# Recognizing Listeria Lin1274 with a helical minibinder

A methionine stands at the very start of the target chain, offering a flexible, oily side chain to an approaching partner. It belongs to the Lin1274 protein of Listeria, shown here as a sequence that may represent a single domain.

Target: MSYSQMLDKKCDIFHLAGKEKQEEGNFGINISNLPDEVEYSDTPDLKAIDCYYMKKSESIVQGEPQNILIQSWLLHFNKNIDVRRLDKVIADGYVFILQEPISPKNHHIEVEAFRKVIL

Starting minibinder, 68 residues: SYIINRVRPAIRRFKRKVKNGIATKKDKDEVEAFIITASKLYPENFPILPDFFHDVEDAYDDYIKRLQ

Co-folded model of the target and the binder:
Amino acid sequence: MSYSQMLDKKCDIFHLAGKEKQEEGNFGINISNLPDEVEYSDTPDLKAIDCYYMKKSESIVQGEPQNILIQSWLLHFNKNIDVRRLDKVIADGYVFILQEPISPKNHHIEVEAFRKVIL
Amino acid sequence: SYIINRVRPAIRRFKRKVKNGIATKKDKDEVEAFIITASKLYPENFPILPDFFHDVEDAYDDYIKRLQ
Repeated sequence: MSYSQMLDKKCDIFHLAGKEKQEEGNFGINISNLPDEVEYSDTPDLKAIDCYYMKKSESIVQGEPQNILIQSWLLHFNKNIDVRRLDKVIADGYVFILQEPISPKNHHIEVEAFRKVIL
Repeated sequence: SYIINRVRPAIRRFKRKVKNGIATKKDKDEVEAFIITASKLYPENFPILPDFFHDVEDAYDDYIKRLQ
């Protein structure tokens, strides 16, 4: 028996490649002349990774022009999976942004993640 | 709750066998299968189940090392 049998979800993981550059105005076209400021690739750095996720809490934040729901989630991965702080993780249509991963006793990886939902 | 009434007692029975020197690999496999099944049937109980699984693995591994 292995711990992996408890991870019944699949996800794709995207490493942060650079800082997102804010652009004033909408050009209405694809901007493809980027130096080194690409935030996330269009393709996953790790694909179809076994995981588990569960919601921990949520709160409503007053936003502009509308309120947003900020959710805190806990994600689980096998040990030795290359997850990093600020990775984007997509599972079952959910988009998570990872905090610092922890590997208690080197058994597996746990990581808190945030999910933004526009209300 | 299922954790209190089923999972913890199964782990306690296994750990008692370890303490008494009579635990087998079959005993470990049975309690681990029980924990995995619990994670599938009661996903709301998942937060503690990985810790239970690892605790069983560690207890058995330490037990086997002591026999050597």

Every structure and binding outcome here is a computed prediction, with no experimental measurement behind it.

The site combines the target's N-terminal segment, from Met1 to Asp8, with strand residues Tyr52, Met54 and His76 and a loop bearing His107 and His108. In the starting model, the binder's second helix lies along the N-terminal segment, while its third helix reaches all three regions.

## Round 1: E32Q and F53V

Under the E32Q and F53V variant, interaction with the target is predicted to be disfavoured relative to the start. Binder Glu32, on helix 2, originally rests against target Met1, while Phe53, on helix 3, meets target Met1, Ser2, Tyr3 and Met6. Valine offers much less surface than that ring, but the variant cannot be placed reliably, and neither change can be singled out.

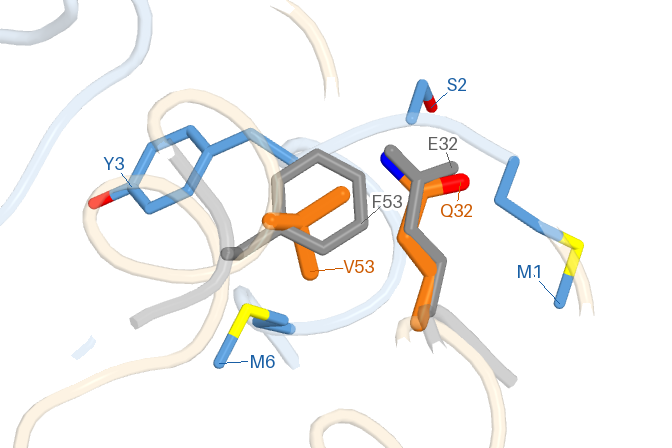
F53V and E32Q are overlaid on the earlier pose near target Met1, Ser2, Tyr3 and Met6, with old side chains gray, new ones orange and target residues blue. Each close-up shows one of several predicted models, with close polar atoms joined by dashes; the text goes by what most predictions agree on, which may be fewer bonds.

## Round 2: E32Q

With E32Q alone, predicted binding goes down. Glutamine keeps the length of the binder side chain beside target Met1 but removes its charge. No dependable arrangement of the complex emerges, and the original contact does not explain the loss.

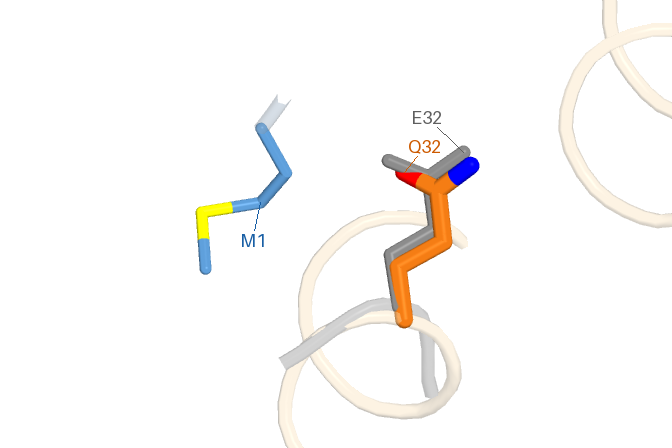
E32Q is superimposed on the earlier pose beside target Met1.

## Round 3: D29R and P50I

D29R and P50I in the binder: likely a poorer binder than the running best. Binder Asp29, on helix 2, only grazes target Met1, and Pro50, on helix 3, lies against target Tyr3 and Met6. One change reverses a charge and the other introduces a larger, branched side chain. The resulting placement is too uncertain to show which matters.

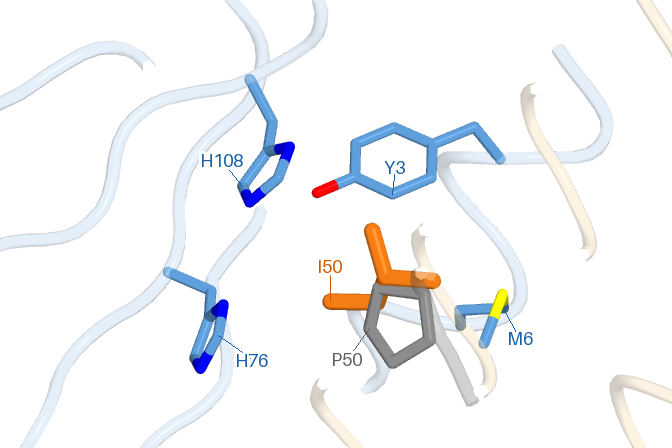
P50I is shown among target Tyr3, Met6, His76 and His108.

## Round 4: F46W and D58L

When F46W and D58L are modelled, the complex is destabilized. On binder helix 3, Phe46 nestles among target Met6, Tyr52 and His76, and Asp58 hydrogen-bonds to target His107. Tryptophan needs more room and a leucine side chain cannot form that bond, so either might contribute, although there is no trustworthy new geometry to inspect.

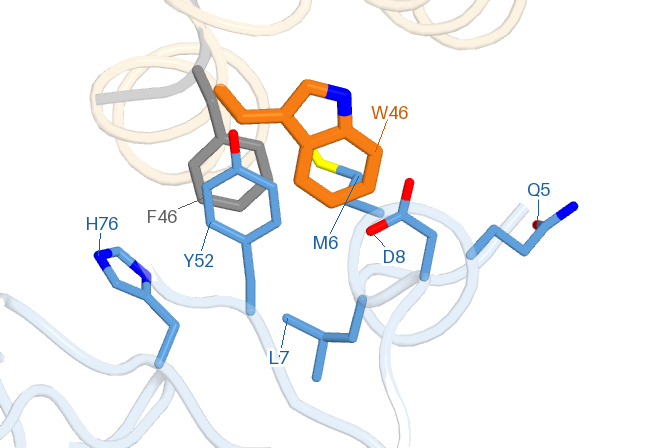
F46W is laid over the earlier pose with target Gln5, Met6, Leu7, Asp8, Tyr52 and His76.

## Round 5: E32V and K40T

Under E32V and K40T, association is expected to be disfavoured. Both shorten side chains on binder helix 2, where Glu32 touches target Met1 and Lys40 hydrogen-bonds to the backbone of target Gln5. Lost reach is a possible cause, as is the lower helix propensity of beta-branched residues, but the variant's position on the target is unresolved.

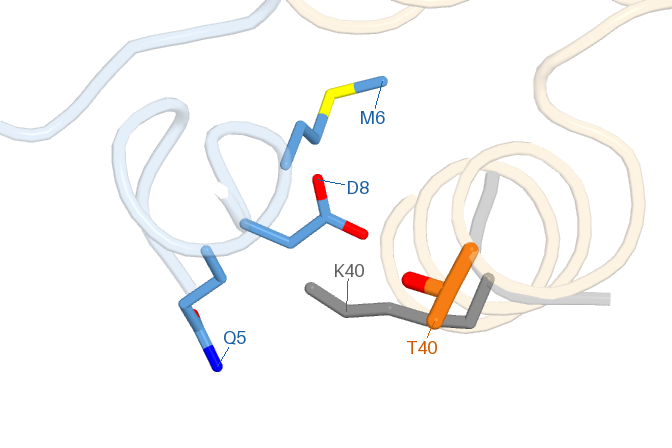
K40T is overlaid on the earlier pose near target Gln5, Met6 and Asp8.

## Round 6: F46L

With F46L, computed binding falls, and the starting design remains the running best. Leucine is still hydrophobic but lacks the flat ring that binder Phe46 presents to target Met6, Tyr52 and His76. This suggests that shape matters here as well as oiliness, though the new contacts cannot be assigned with confidence.

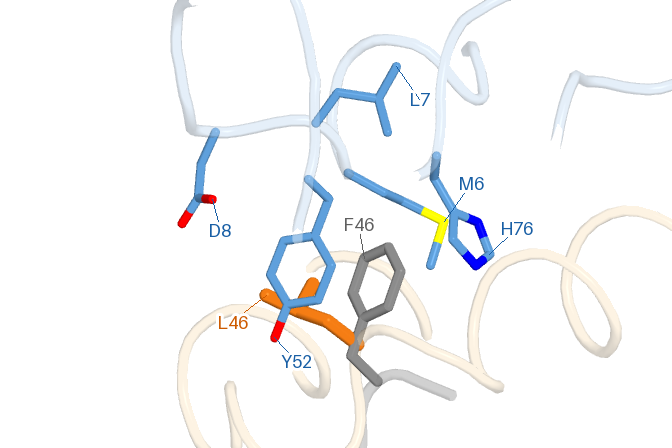
F46L is superimposed on the earlier pose with target Met6, Leu7, Asp8, Tyr52 and His76.

## Round 7: H54F

H54F in the binder: likely a far better binder than the running best. On helix 3, binder His54 touches target Tyr3 and His107 and hydrogen-bonds to target His108. Phenylalanine gives up that bond and lies against all three rings. A plausible reading is that this aromatic patch suits a nonpolar ring, which is cheaper to withdraw from water than histidine. H54F is carried forward.

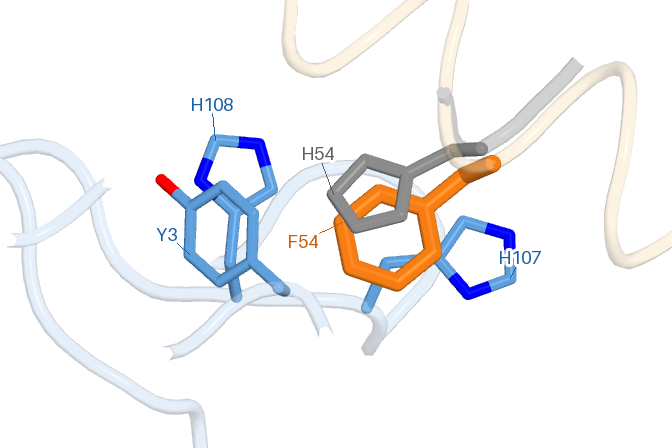
H54F is shown beside target Tyr3, His107 and His108.

## Round 8: E32Q and P50V

When E32Q and P50V are modelled on this background, the complex is stabilized. Binder Gln32 touches target Met1, as glutamate does. Binder Val50 keeps proline's current contacts with target Tyr3 and His108 but loses Met6, as does binder Ser39.

These contacts do not account for the gain. Round 2 makes it tempting to credit valine, but that round uses a different background, and P50V is not tested alone. Both changes join H54F in the running best.

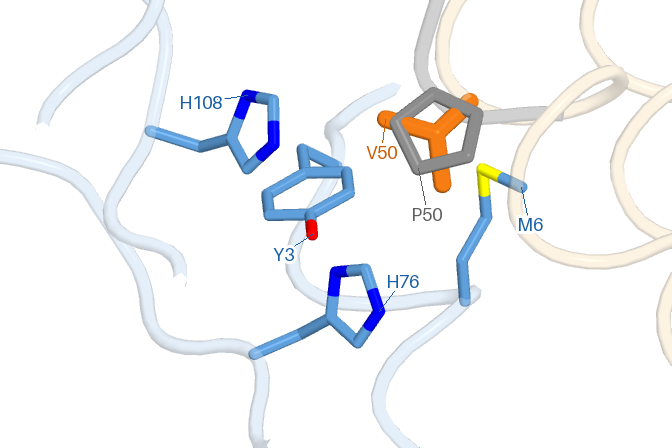
P50V is shown with target Tyr3, Met6, His76 and His108.

## Round 9: D29K and L41N

Under D29K and L41N, the modelled interaction is disfavoured. In the running best, binder Asp29 now lies against target Met1 and hydrogen-bonds to its backbone, whereas Lys29 scarcely reaches it. Exchanging an acceptor for a positively charged donor may loosen this end of the interface. Binder position 41, also on helix 2, makes no lasting target contact with either side chain, but could still affect the fold.

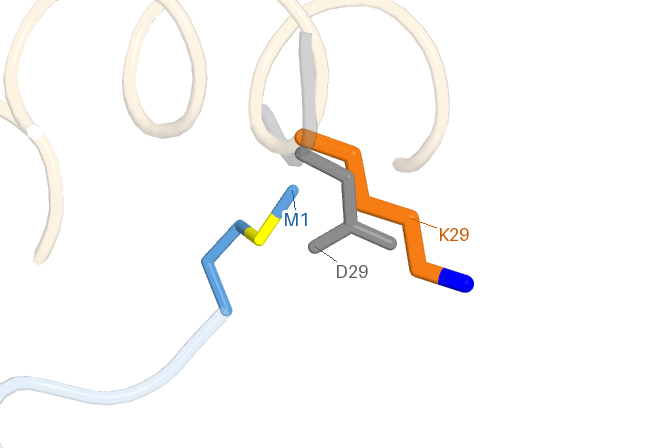
D29K is shown next to target Met1.

## Round 10: D58S

With D58S, expected binding goes down. Binder Asp58 hydrogen-bonds to target His107, which the shorter, neutral serine only brushes. Polarity alone seems insufficient here, and the carboxylate's reach or charge probably matters.

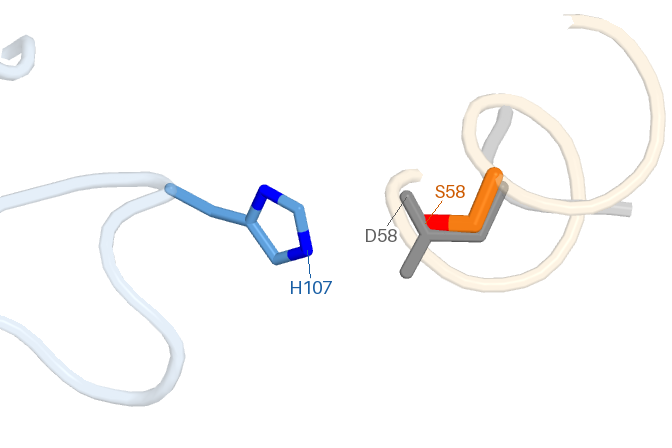
D58S is shown next to target His107.

## Round 11: F53D

F53D in the binder: likely a far poorer binder than the running best. Binder Asp53 still touches target Tyr3 and Met6 and gains hydrogen bonds to Ser2 and His107, but loses the ring's contact with Met1. Binder Asp29 and Gln32 also release target Met1, with Gln32 turning to target Ser2, while binder Ile35 picks up target Met6. The new bonds apparently cannot repay the loss of a broad nonpolar surface and the cost of placing a charge among oily neighbours.

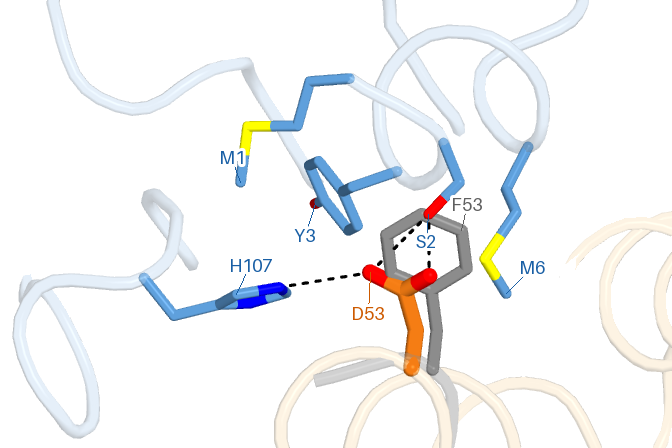
F53D is shown among target Met1, Ser2, Tyr3, Met6 and His107.

## Round 12: F46I and F53V

When F46I and F53V are modelled, the complex is greatly destabilized. Binder Phe46 spans target Met6, Tyr52, Met54 and His76 in the running best, but isoleucine retains only Tyr52. Binder Val53, Asp29 and Gln32 all lose target Met1. Fresh contacts from helix 2 to target Ser2 and Met6 do not appear to compensate. Removing both rings probably leaves the interface underfilled, although the loss cannot be divided between them.

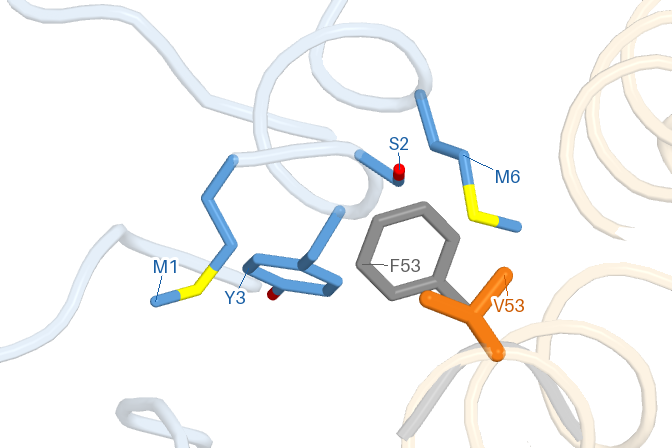
F53V is shown with target Met1, Ser2, Tyr3 and Met6.

## Round 13: F53Y and F54H

Under F53Y and F54H, interaction is predicted to be disfavoured. Binder Tyr53 hydrogen-bonds to the backbone of target Met1, Ser2 and Tyr3, but both it and binder Ile36 lose their packing against Met1. Binder His54 recovers its bond to target His108, and Val50 gains target Met6. Undoing the change from round 7 could explain the decline, so tyrosine's own effect remains uncertain.

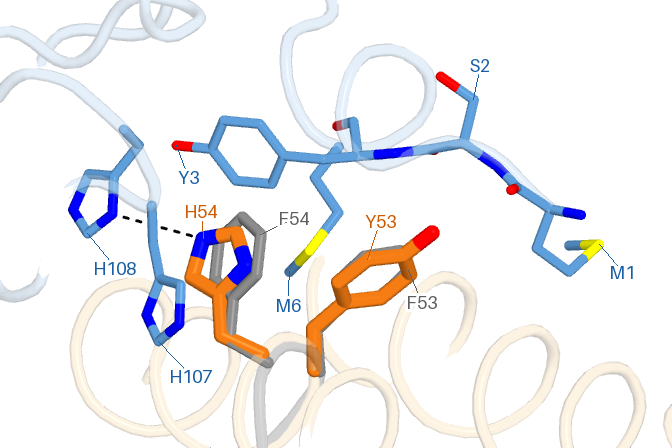
F53Y and F54H are shown with target Met1, Ser2, Tyr3, Met6, His107 and His108.

## Round 14: F53Y and D58L

With F53Y and D58L, computed binding drops sharply. Binder Tyr53 again trades packing against target Met1 for backbone hydrogen bonds, while Leu58 loses aspartate's bond to target His107 and finds no consistent partner. Round 10 suggests that this loss is costly, and confining tyrosine's hydroxyl may add to it.

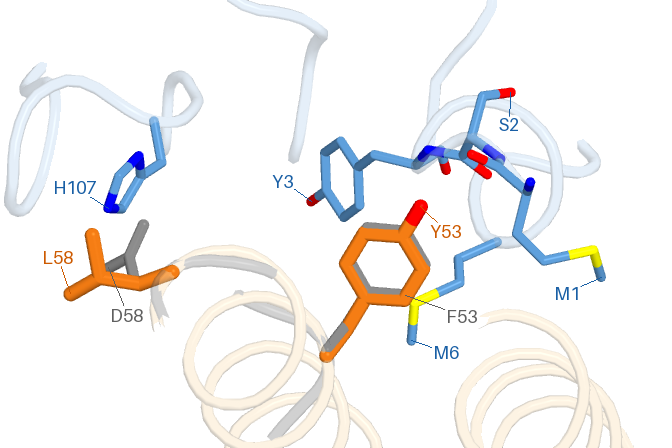
F53Y and D58L are shown with target Met1, Ser2, Tyr3, Met6 and His107.

## Round 15: F46Y

F46Y in the binder: likely on par with the running best. Binder Tyr46 stays against target Met6, Tyr52 and His76, adds a hydrogen bond to the Met6 backbone and loses Met54. Elsewhere, binder Val50 gains target Met6, while Lys40 loses its salt bridge to target Asp8. The six-membered ring seems to preserve the fit, with gains and losses roughly cancelling. The running best keeps Phe46.

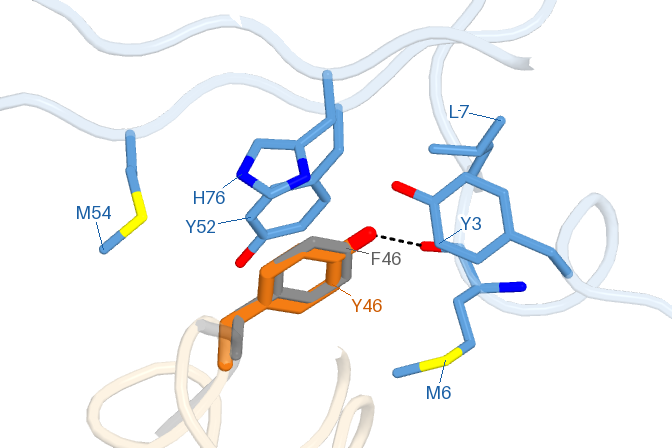
F46Y is shown among target Tyr3, Met6, Leu7, Tyr52, Met54 and His76.

## Round 16: F54Y

When F54Y is modelled, the complex is strongly destabilized. Binder Tyr54 keeps phenylalanine's contacts with target Tyr3, His107 and His108 and adds a hydrogen bond to the His107 backbone, while binder Val50 gains target Met6. Nothing in these contacts explains so large a loss. A penalty for burying polar atoms is one possibility, consistent with histidine also faring worse than phenylalanine here.

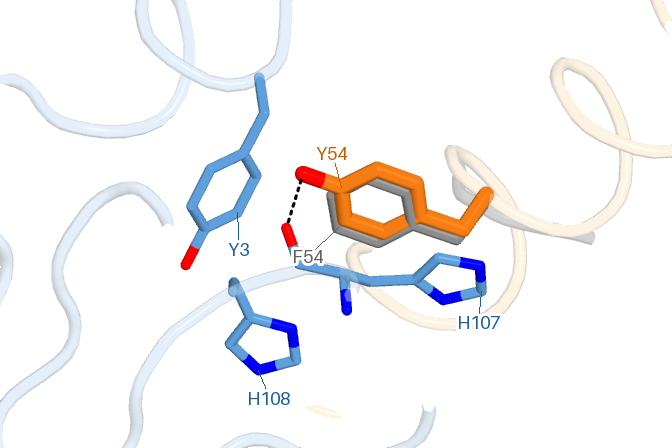
F54Y is shown beside target Tyr3, His107 and His108.

## The resulting design

The best design overall is that of round 8, carrying E32Q, P50V and H54F. It is predicted to bind far better than the start, and its interface is modelled with confidence.

Final sequence: SYIINRVRPAIRRFKRKVKNGIATKKDKDEVQAFIITASKLYPENFPILVDFFFDVEDAYDDYIKRLQ

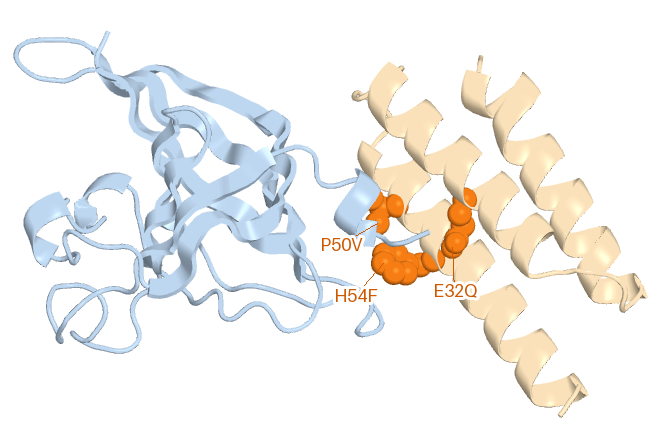
The whole final complex shows the target in pale blue and the binder in pale orange, with the side chains changed by E32Q, P50V and H54F as orange spheres.

## What this target wants

The predictions favour an aromatic face on binder helix 3. Position 46 suits phenylalanine or tyrosine against target Met6, Tyr52 and His76. Position 53 suits phenylalanine across the target's N-terminal residues, and position 54 strongly favours phenylalanine against target Tyr3, His107 and His108.

Around this face, the favoured model places binder Asp58 at target His107, Asp29 at the backbone of target Met1, and Lys40 at target Gln5 and Asp8. Of these, only Asp58 is tested in isolation. Binder Ala33 and Ile36 supply nonpolar surface for target Met1, while Gln32 and Val50 are supported as a pair in the presence of Phe54.

The predictions argue against smaller aliphatic replacements for the rings, aspartate at binder position 53, polar rings at 54 and loss of the carboxylate at 58. Above all, they favour keeping well-fitted nonpolar rings over exchanging them for extra hydrogen bonds.